User: How can an antibody grip a surface that mixes acidic side chains, hydrophobic patches and exposed backbone? The target is a Pseudomonas DUF3969 family protein.

Target: MKMICVPLTLEAMRLLDINDCPDSLLETIHLTDEDYKKLLISGAVETINNTLGKIIDDYEDESINTNEDLIKALAIFKDHLTPENSSIMKKLIHLNTIAIKNHTGLFFFF

Starting antibody Fv: VH: DVQLQQSGAELVRPGASVKLSCKASGYTFNNILSHWVKQTPVHGLEWIGAIDLYFQETAYSQKFKGKATKTADKSSSTAYMELRSLTSEDSAVYYCTITVFMKKNENYWGQGTLVTVSS VL: DIVMTQSPKSMSMSVGERVTLSCKASENIHRYLSWYQQKPEQSPKLLIYGASNRFTGVPDRFTGSGSATDFTLTLSSVQAEDLADYYCGQNYSSTLTFGAGTKLELK

Backbone model:
């Protein structure tokens, strides 16, 4: 099952990095196979990878965890929002905003 | 220490509906995907569907669309599944299960609820 | 849906024997494979998650291995309390699927 999460505190982010974070300290998107396909078809992930030098794919875990990169990612998600993908893209925009507010990051477990 | 407590056995007539429950303890239910699984001797373990509590989104196996409806009560950490228009083919043990992704995809199962549909 | 194929369907053993159970996925599921033990009148219990990680309290005679499409559960020395049905299941897809199971019986 594919997942995207945001640690709610810097300590939660540290715990996540050592695979010891309580789930209550995260906000999490559980992606259906359909959500994942809509996200890929949107081009947002490809644009983030190219723009931020990330490798968000179904092979490895990846993160966006600097303020500068989170602001860029937020703009990319908003730019790729369509009626067809709004259910997943709005959730990503929401988590991205939380990551910026809490000074943490977006974590992709594909 | 995650524990899933399911509602008790049900004996029901064909055509009726039943609502099963699954209460989680030792875990924050608002960050979990709760699954339901049917078990019969003929078909083994079959996934029915899931509910995402935070976004209140559901997914269903194609086989169970129209048969099952999933809801949840975040304040009581309880997931529900309603089975409608029951037939003898709906007689089974029904399990709830959750996956804890941050603990390396550990998953936990409820004790099961026996549903018997008899005329 | 991802099809999970288990073999053998059943197996008769003596206590102390080494057992190997097979589970094959119809497509690459990476390491998103779990093994379950189910005794009569009980719910499935998690043995192995993430292909090779033992769940809390599972004896070290249980070893999971494999990745991608081919997975194995090995019992190094079967005990009487290990007689049960064993299932594999994948959670790579948002649609969970399970093998048909392997019944482990005492000779």
């Amino acid at each position: 099952m594919k997942m995207i999460c945001v640690p709610l505190t810097l300590e939660a982010m540290r715990l996540l990095d050592i695979n010891d974070c309580p789930d209550s300290l995260l906000e999490t998107i559980h992606l259906t196979d359909e959500d994942y396909k809509k996200l890929l078809i949107s081009g947002a992930v490809e644009t983030i990878n190219n723009t931020l030098g990330k490798i968000i794919d179904d092979y490895e875990d990846e993160s966006i965890n600097t303020n500068e990169d989170l602001i860029k990612a937020l703009a990319i998600f908003k730019d790729h929002l369509t009626p067809e993908n709004s259910s997943i893209m709005k959730k990503l925009i929401h988590l991205n905003t939380i990551a910026i507010k809490n000074h943490t990051g977006l974590f992709f477990f594909f | 220490d995650v524990q899933l407590q399911q509602s008790g056995a049900e004996l029901v007539r064909p055509g009726a509906s039943v609502k099963l429950s699954c209460k989680a303890s030792g875990y924050t239910f608002n960050n979990i995907l709760s699954h339901w699984v049917k078990q019969t001797p003929v078909h083994g373990l079959e996934w029915i569907g899931a509910i995402d509590l935070y976004f209140q989104e559901t997914a269903y196996s194609q086989k169970f669309k129209g048969k099952a409806t999933k809801t949840a009560d975040k304040s009581s950490s309880t997931a529900y599944m309603e089975l409608r228009s029951l037939t003898s083919e709906d007689s089974a043990v029904y399990y709830c299960t959750i996956t804890v992704f941050m603990k390396k995809n550990e998953n936990y199962w409820g004790q099961g609820t026996l549903v018997t549909v008899s005329s | 849906d991802i099809v999970m194929t288990q073999s053998p369907k059943s197996m008769s053993m003596s206590v102390g024997e080494r057992v190997t159970l097979s589970c094959k996925a119809s497509e690459n599921i990476h390491r998103y494979l779990s093994w379950y033990q189910q005794k009569p009148e009980q719910s499935p219990k998690l043995l192995i998650y993430g292909a090779s990680n033992r769940f809390t309290g599972v004896p070290d005679r249980f070893t999971g291995s494999g990745s991608a499409t081919d997975f194995t559960l090995t019992l190094s020395s079967v005990q009487a309390e290990d007689l049960a049905d064993y299932y594999c299941g994948q959670n790579y897809s948002s649609t969970l699927t399970f093998g048909a199971g392997t019944k482990l019986e005492l000779k």

Model: Burying polar groups costs them their water, so they need replacement partners, while hydrophobic patches need a close fit. All structures and binding outcomes here are computed, not measured. Numbering runs sequentially along each chain.

User: Would heavy-chain D to H at position 52, with light-chain Y to K at position 92, beat the starting design?

Model: Probably not; predicted binding falls far short. In the parent, heavy-chain D52 in CDR-H2 grazes target H30, and light-chain Y92 in CDR-L3 hydrogen-bonds to target D58. The variant has no reliable placement, so neither mutation can be singled out.

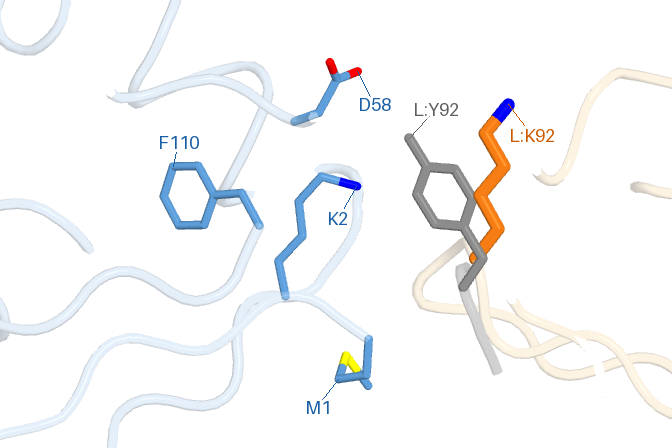
Light-chain Y to K at position 92, overlaid on the parent's pose near target M1, K2, D58 and F110, with the old side chain gray, the new orange and target residues blue. Dashes in these pictures mark polar contacts in a single prediction; some don't hold up in repeat predictions, and the text doesn't count them.

User: Is light-chain H to K at position 30 worth pursuing?

Model: Yes, it is predicted to bind better and becomes the parent. This CDR-L1 histidine rests against target Y59, whereas lysine hydrogen-bonds to the backbone of target D58 and F110. Its long, positive side chain plausibly suits those oxygens. Heavy-chain N30 also gains a bond to the backbone of target L26.

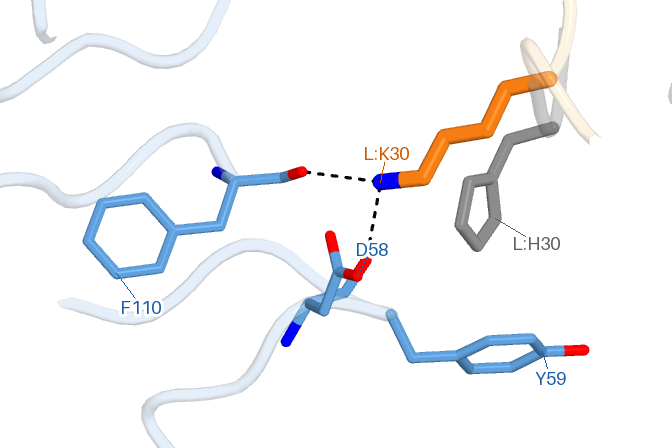
Light-chain H to K at position 30, near target D58, Y59 and F110.

User: Is heavy-chain L to F at position 33 expected to enhance or reduce affinity?

Model: It is expected to reduce it, so the parent stays. Both side chains sit against target M1 and H30 from CDR-H1, leaving the drop unexplained locally. Heavy-chain N30 loses its bond to target L26, which may contribute.

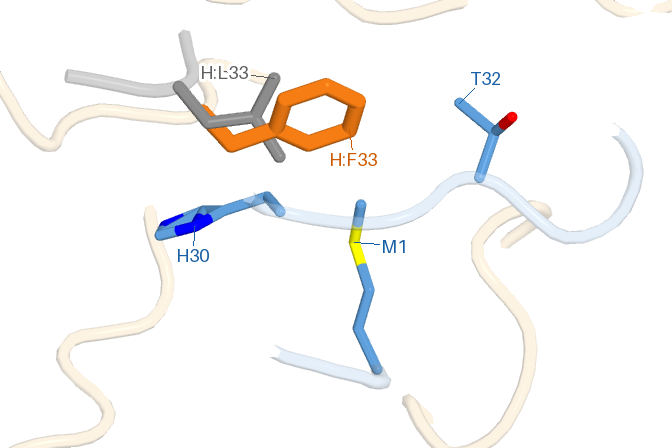
Heavy-chain L to F at position 33, near target M1, H30 and T32.

User: If built, would heavy-chain Y to H at position 27 beat the parent?

Model: Probably not; they are predicted to be about even, and the parent stays. This CDR-H1 tyrosine leans on target D23 and hydrogen-bonds to its side chain and backbone. Histidine makes no lasting contact, and heavy-chain M102 loses contact with target D23 and L26. The tyrosine's bonds therefore appear dispensable.

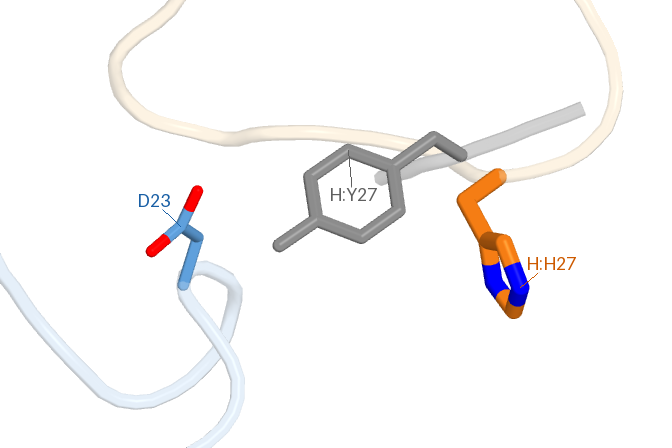
Heavy-chain Y to H at position 27, near target D23.

User: Are heavy-chain F to P at position 101 and light-chain S to G at position 93 worth pursuing together?

Model: No, predicted binding is far worse. Heavy-chain F101 in CDR-H3 covers target M1, M3 and H30, while light-chain S93 hydrogen-bonds to target D33. The variant cannot be placed with confidence. Losing the ring, losing the hydroxyl or altering loop flexibility could each be responsible.

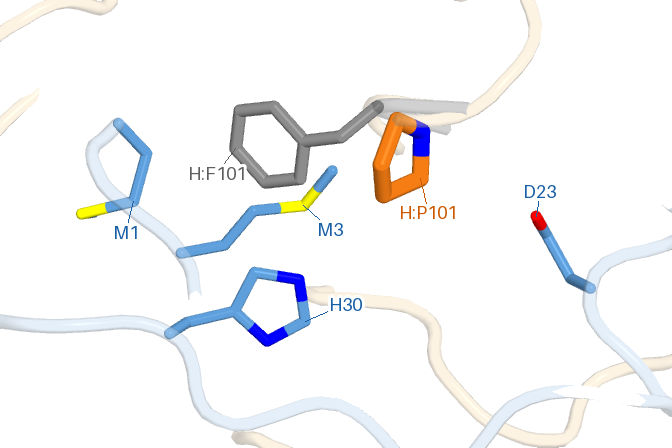
Heavy-chain F to P at position 101, near target M1, M3, D23 and H30.

User: Should heavy-chain Y to M at position 27, plus light-chain S to N at position 94, raise or lower affinity?

Model: They are expected to lower it sharply. Heavy-chain Y27 normally bonds to target D23, and light-chain S94 nestles against target M1 and T32 while hydrogen-bonding to D33. No dependable pose emerges. Since position 27 tolerates histidine, suspicion falls on the bulkier asparagine, though methionine is not cleared.

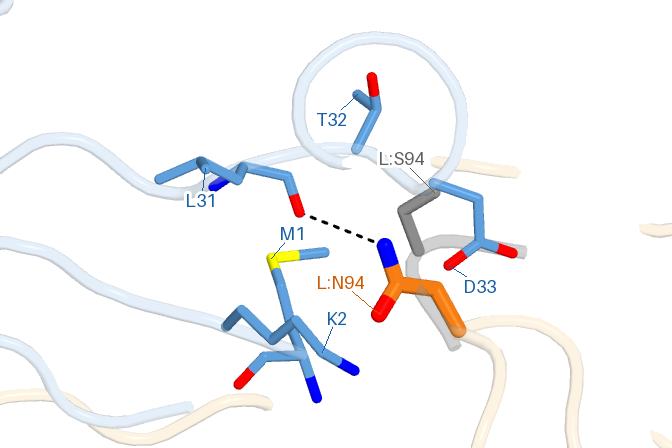
Light-chain S to N at position 94, near target M1, K2, L31, T32 and D33.

User: Would heavy-chain N to T at position 30, with light-chain S to D at position 94, outdo the parent?

Model: Probably not; the prediction is far weaker binding. Heavy-chain N30 in CDR-H1 bonds to the backbone of target S24 and L26, and light-chain S94 to target D33. The variant's pose is uncertain, but threonine may lack the reach, and aspartate may repel that acid.

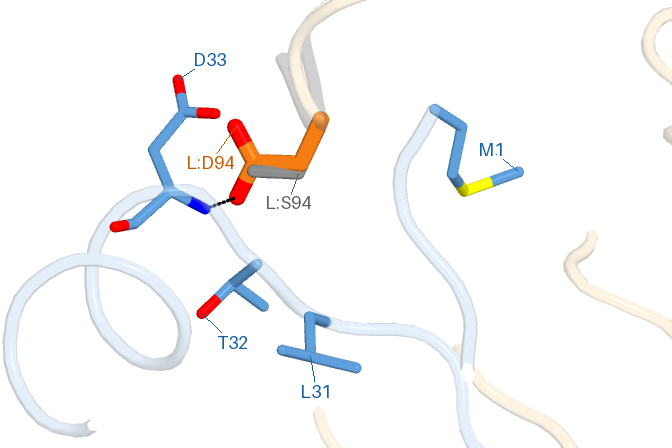
Light-chain S to D at position 94, near target M1, L31, T32 and D33.

User: Is heavy-chain L to Y at position 33, with light-chain Y to R at position 92, worth pursuing?

Model: Yes, predicted binding improves, and both mutations carry forward. Heavy-chain Y33 keeps leucine's contacts with target M1 and H30. Light-chain R92 trades tyrosine's bonds to target M1 and K2 for bonds to the backbone of target D58 and F110, despite the nearby positive charge of target K2. Elsewhere, light-chain K30 meets target Y59, while heavy-chain N31 and Y54 lose bonds to target T28 and E27, respectively. Arginine's hydrogen-bond donors may help, but neither mutation is isolated.

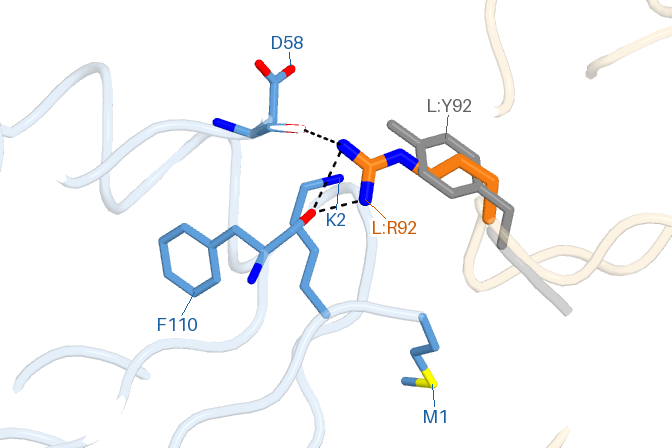
Light-chain Y to R at position 92, near target M1, K2, D58 and F110.

User: What is the expected effect on affinity of heavy-chain F to Y at position 55 with light-chain S to G at position 93?

Model: A large reduction is expected. Heavy-chain F55 in CDR-H2 lies against target K91, and light-chain S93 bonds to target D33. The variant finds no convincing orientation. Glycine at 93 again accompanies a steep drop, but tyrosine's added hydroxyl could also matter.

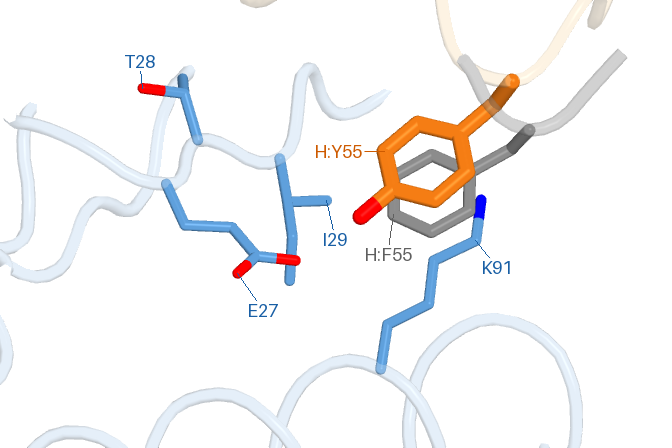
Heavy-chain F to Y at position 55, near target E27, T28, I29 and K91.

User: Would heavy-chain F to V at position 55 alone beat the parent?

Model: Probably not; it is predicted to trail badly. The ring's contact with target K91 gives way to an unresolved pose. Valine is also hydrophobic, so phenylalanine's reach and flat face probably matter against the lysine.

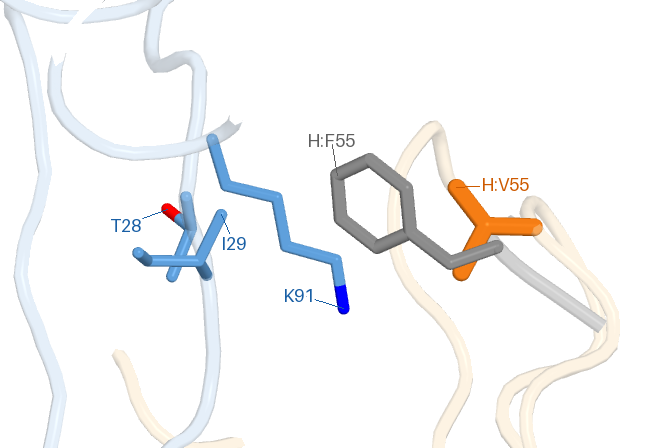
Heavy-chain F to V at position 55, near target T28, I29 and K91.

User: Do heavy-chain K to R at position 104 and light-chain R to K at position 31 merit pursuing?

Model: Yes, the pair is predicted to bind better and joins the parent. In CDR-H3, heavy-chain K104 has no stable contact, whereas arginine lies against target M3 and F109, perhaps helped by its flat guanidinium group. Light-chain position 31 has no lasting contact either way. Heavy-chain F101 gains target C5, L26 and T28, while heavy-chain T28 leaves target S24. Arginine is the likelier contributor, though it is not tested alone.

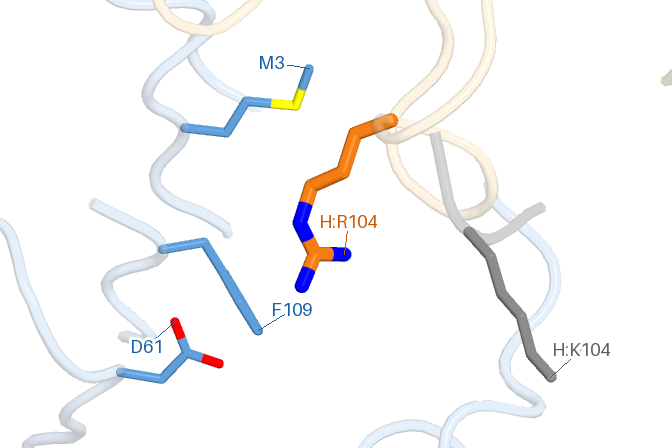
Heavy-chain K to R at position 104, with the earlier binder overlaid on the new pose, near target M3, D61 and F109.

User: On this parent, should heavy-chain N to T at position 30 and light-chain S to D at position 94 enhance or reduce affinity?

Model: They are again expected to reduce it greatly. This time the pose is interpretable: threonine loses asparagine's bond to the backbone of target L26. Aspartate keeps the backbone-mediated bonds to target D33 but replaces serine's side-chain bond with neighboring negative charges. Heavy-chain F101 and M102 also shed contacts. Either mutation could be costly.

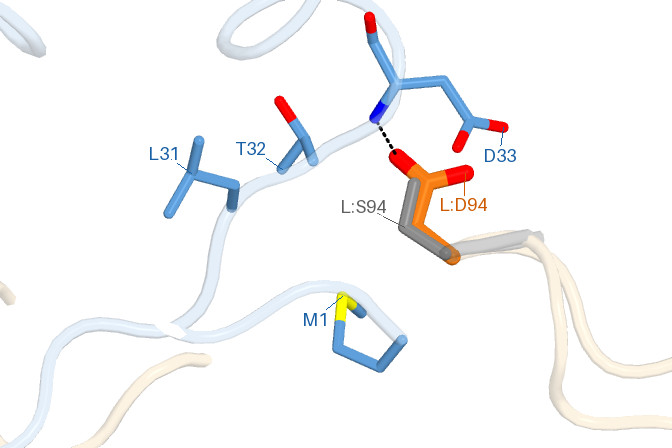
Light-chain S to D at position 94, near target M1, L31, T32 and D33.

User: Would heavy-chain M to R at position 102, with light-chain S to G at position 93, beat the parent?

Model: Probably not; modelled binding is far poorer. Heavy-chain M102 in CDR-H3 contacts target N19, C21, D23 and L26, and light-chain S93 bonds to target D33. No trustworthy pose remains. The recurring glycine is suspect, but arginine may also fit poorly.

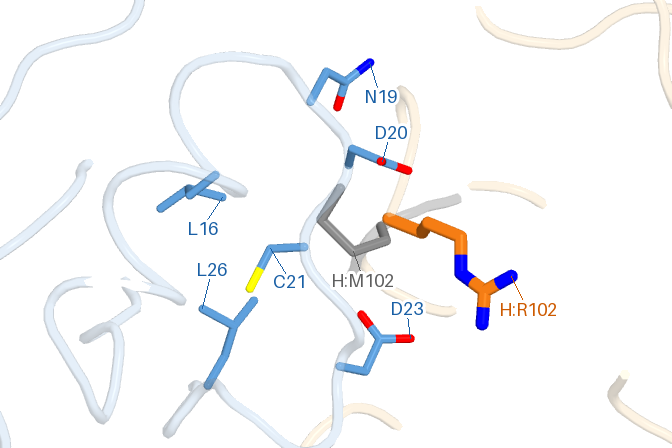
Heavy-chain M to R at position 102, near target L16, N19, D20, C21, D23 and L26.

User: Is heavy-chain N to L at position 30 worth pursuing?

Model: No, it is predicted to bind far worse. Leucine touches target E27 but cannot replace asparagine's side-chain hydrogen bond to the backbone of target L26. Light-chain S94 also loses a bond to target D33. Together with the threonine variants, this suggests that both polarity and reach matter here.

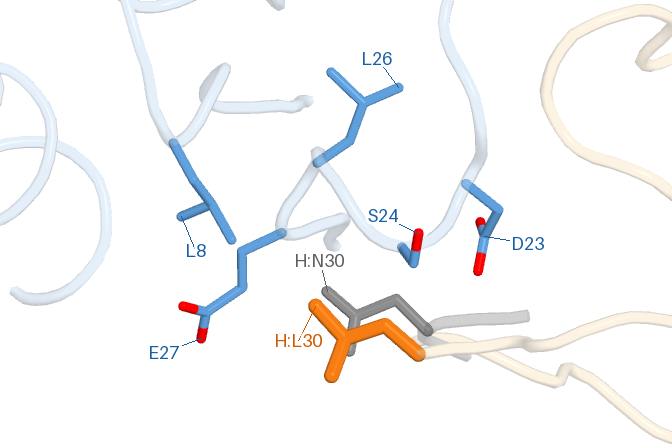
Heavy-chain N to L at position 30, near target L8, D23, S24, L26 and E27.

User: Are heavy-chain Y to N at position 54 and M to Q at position 102 expected to enhance or reduce affinity?

Model: They are expected to enhance it, and both are kept. In CDR-H2, heavy-chain Y54 only brushes target E27, whereas asparagine hydrogen-bonds to it. Glutamine gives up methionine's packing and merely skims target C21, P22 and D23. Heavy-chain F29 and N31 gain contacts with target D23, while heavy-chain Y27 loses its packing there and F101 leaves target T28. The new polar contacts may outweigh the losses, but credit cannot be divided.

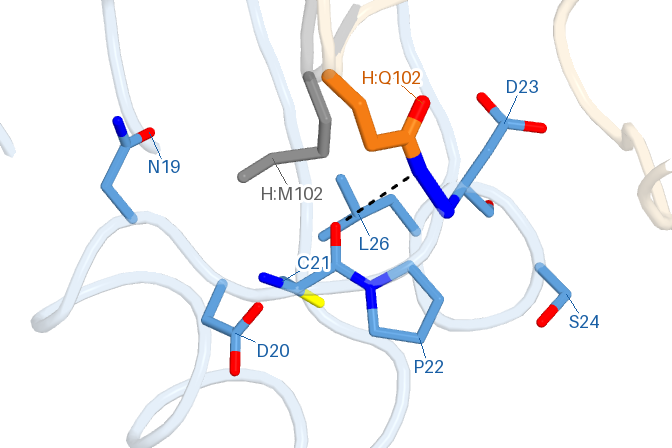
Heavy-chain M to Q at position 102, near target N19, D20, C21, P22, D23, S24 and L26.

User: Which design is best overall?

Model: That one, which has a confidently modelled interface and is predicted to bind far better than the start.

Its sequence: VH: DVQLQQSGAELVRPGASVKLSCKASGYTFNNIYSHWVKQTPVHGLEWIGAIDLNFQETAYSQKFKGKATKTADKSSSTAYMELRSLTSEDSAVYYCTITVFQKRNENYWGQGTLVTVSS VL: DIVMTQSPKSMSMSVGERVTLSCKASENIKKYLSWYQQKPEQSPKLLIYGASNRFTGVPDRFTGSGSATDFTLTLSSVQAEDLADYYCGQNRSSTLTFGAGTKLELK

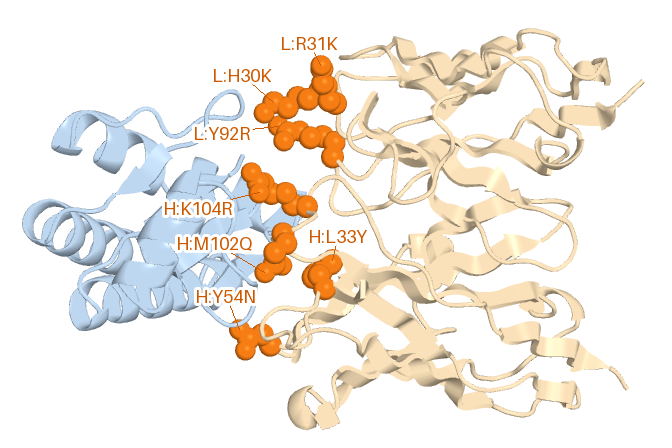
The whole final complex, with the target pale blue, the binder pale orange and side chains that differ from the start as orange spheres.

User: What does this target want from a binder?

Model: The predictions favor hydrogen bonds to its exposed backbone: heavy-chain N30 and N31 along the target stretch from D23 to H30, and long, positive light-chain K30 and R92 at target D58 and F110. They favor small hydroxyl side chains, light-chain S93 and S94, at target D33, and an amide, heavy-chain N54, at target E27.

Broad side chains supply the packing. Heavy-chain F101 and R104 cover the hydrophobic patch around target M3 and F109, heavy-chain Y33 meets target M1 and H30, and heavy-chain F55 rests on target I29 and K91, where heavy-chain E57 adds a salt bridge.

The clearest things to avoid are heavy-chain leucine at 30, valine at 55 and, less severely, phenylalanine at 33. Light-chain glycine at 93 and asparagine or aspartate at 94 also look unfavorable, as do heavy-chain threonine at 30 and proline at 101, though that evidence comes only from paired mutations.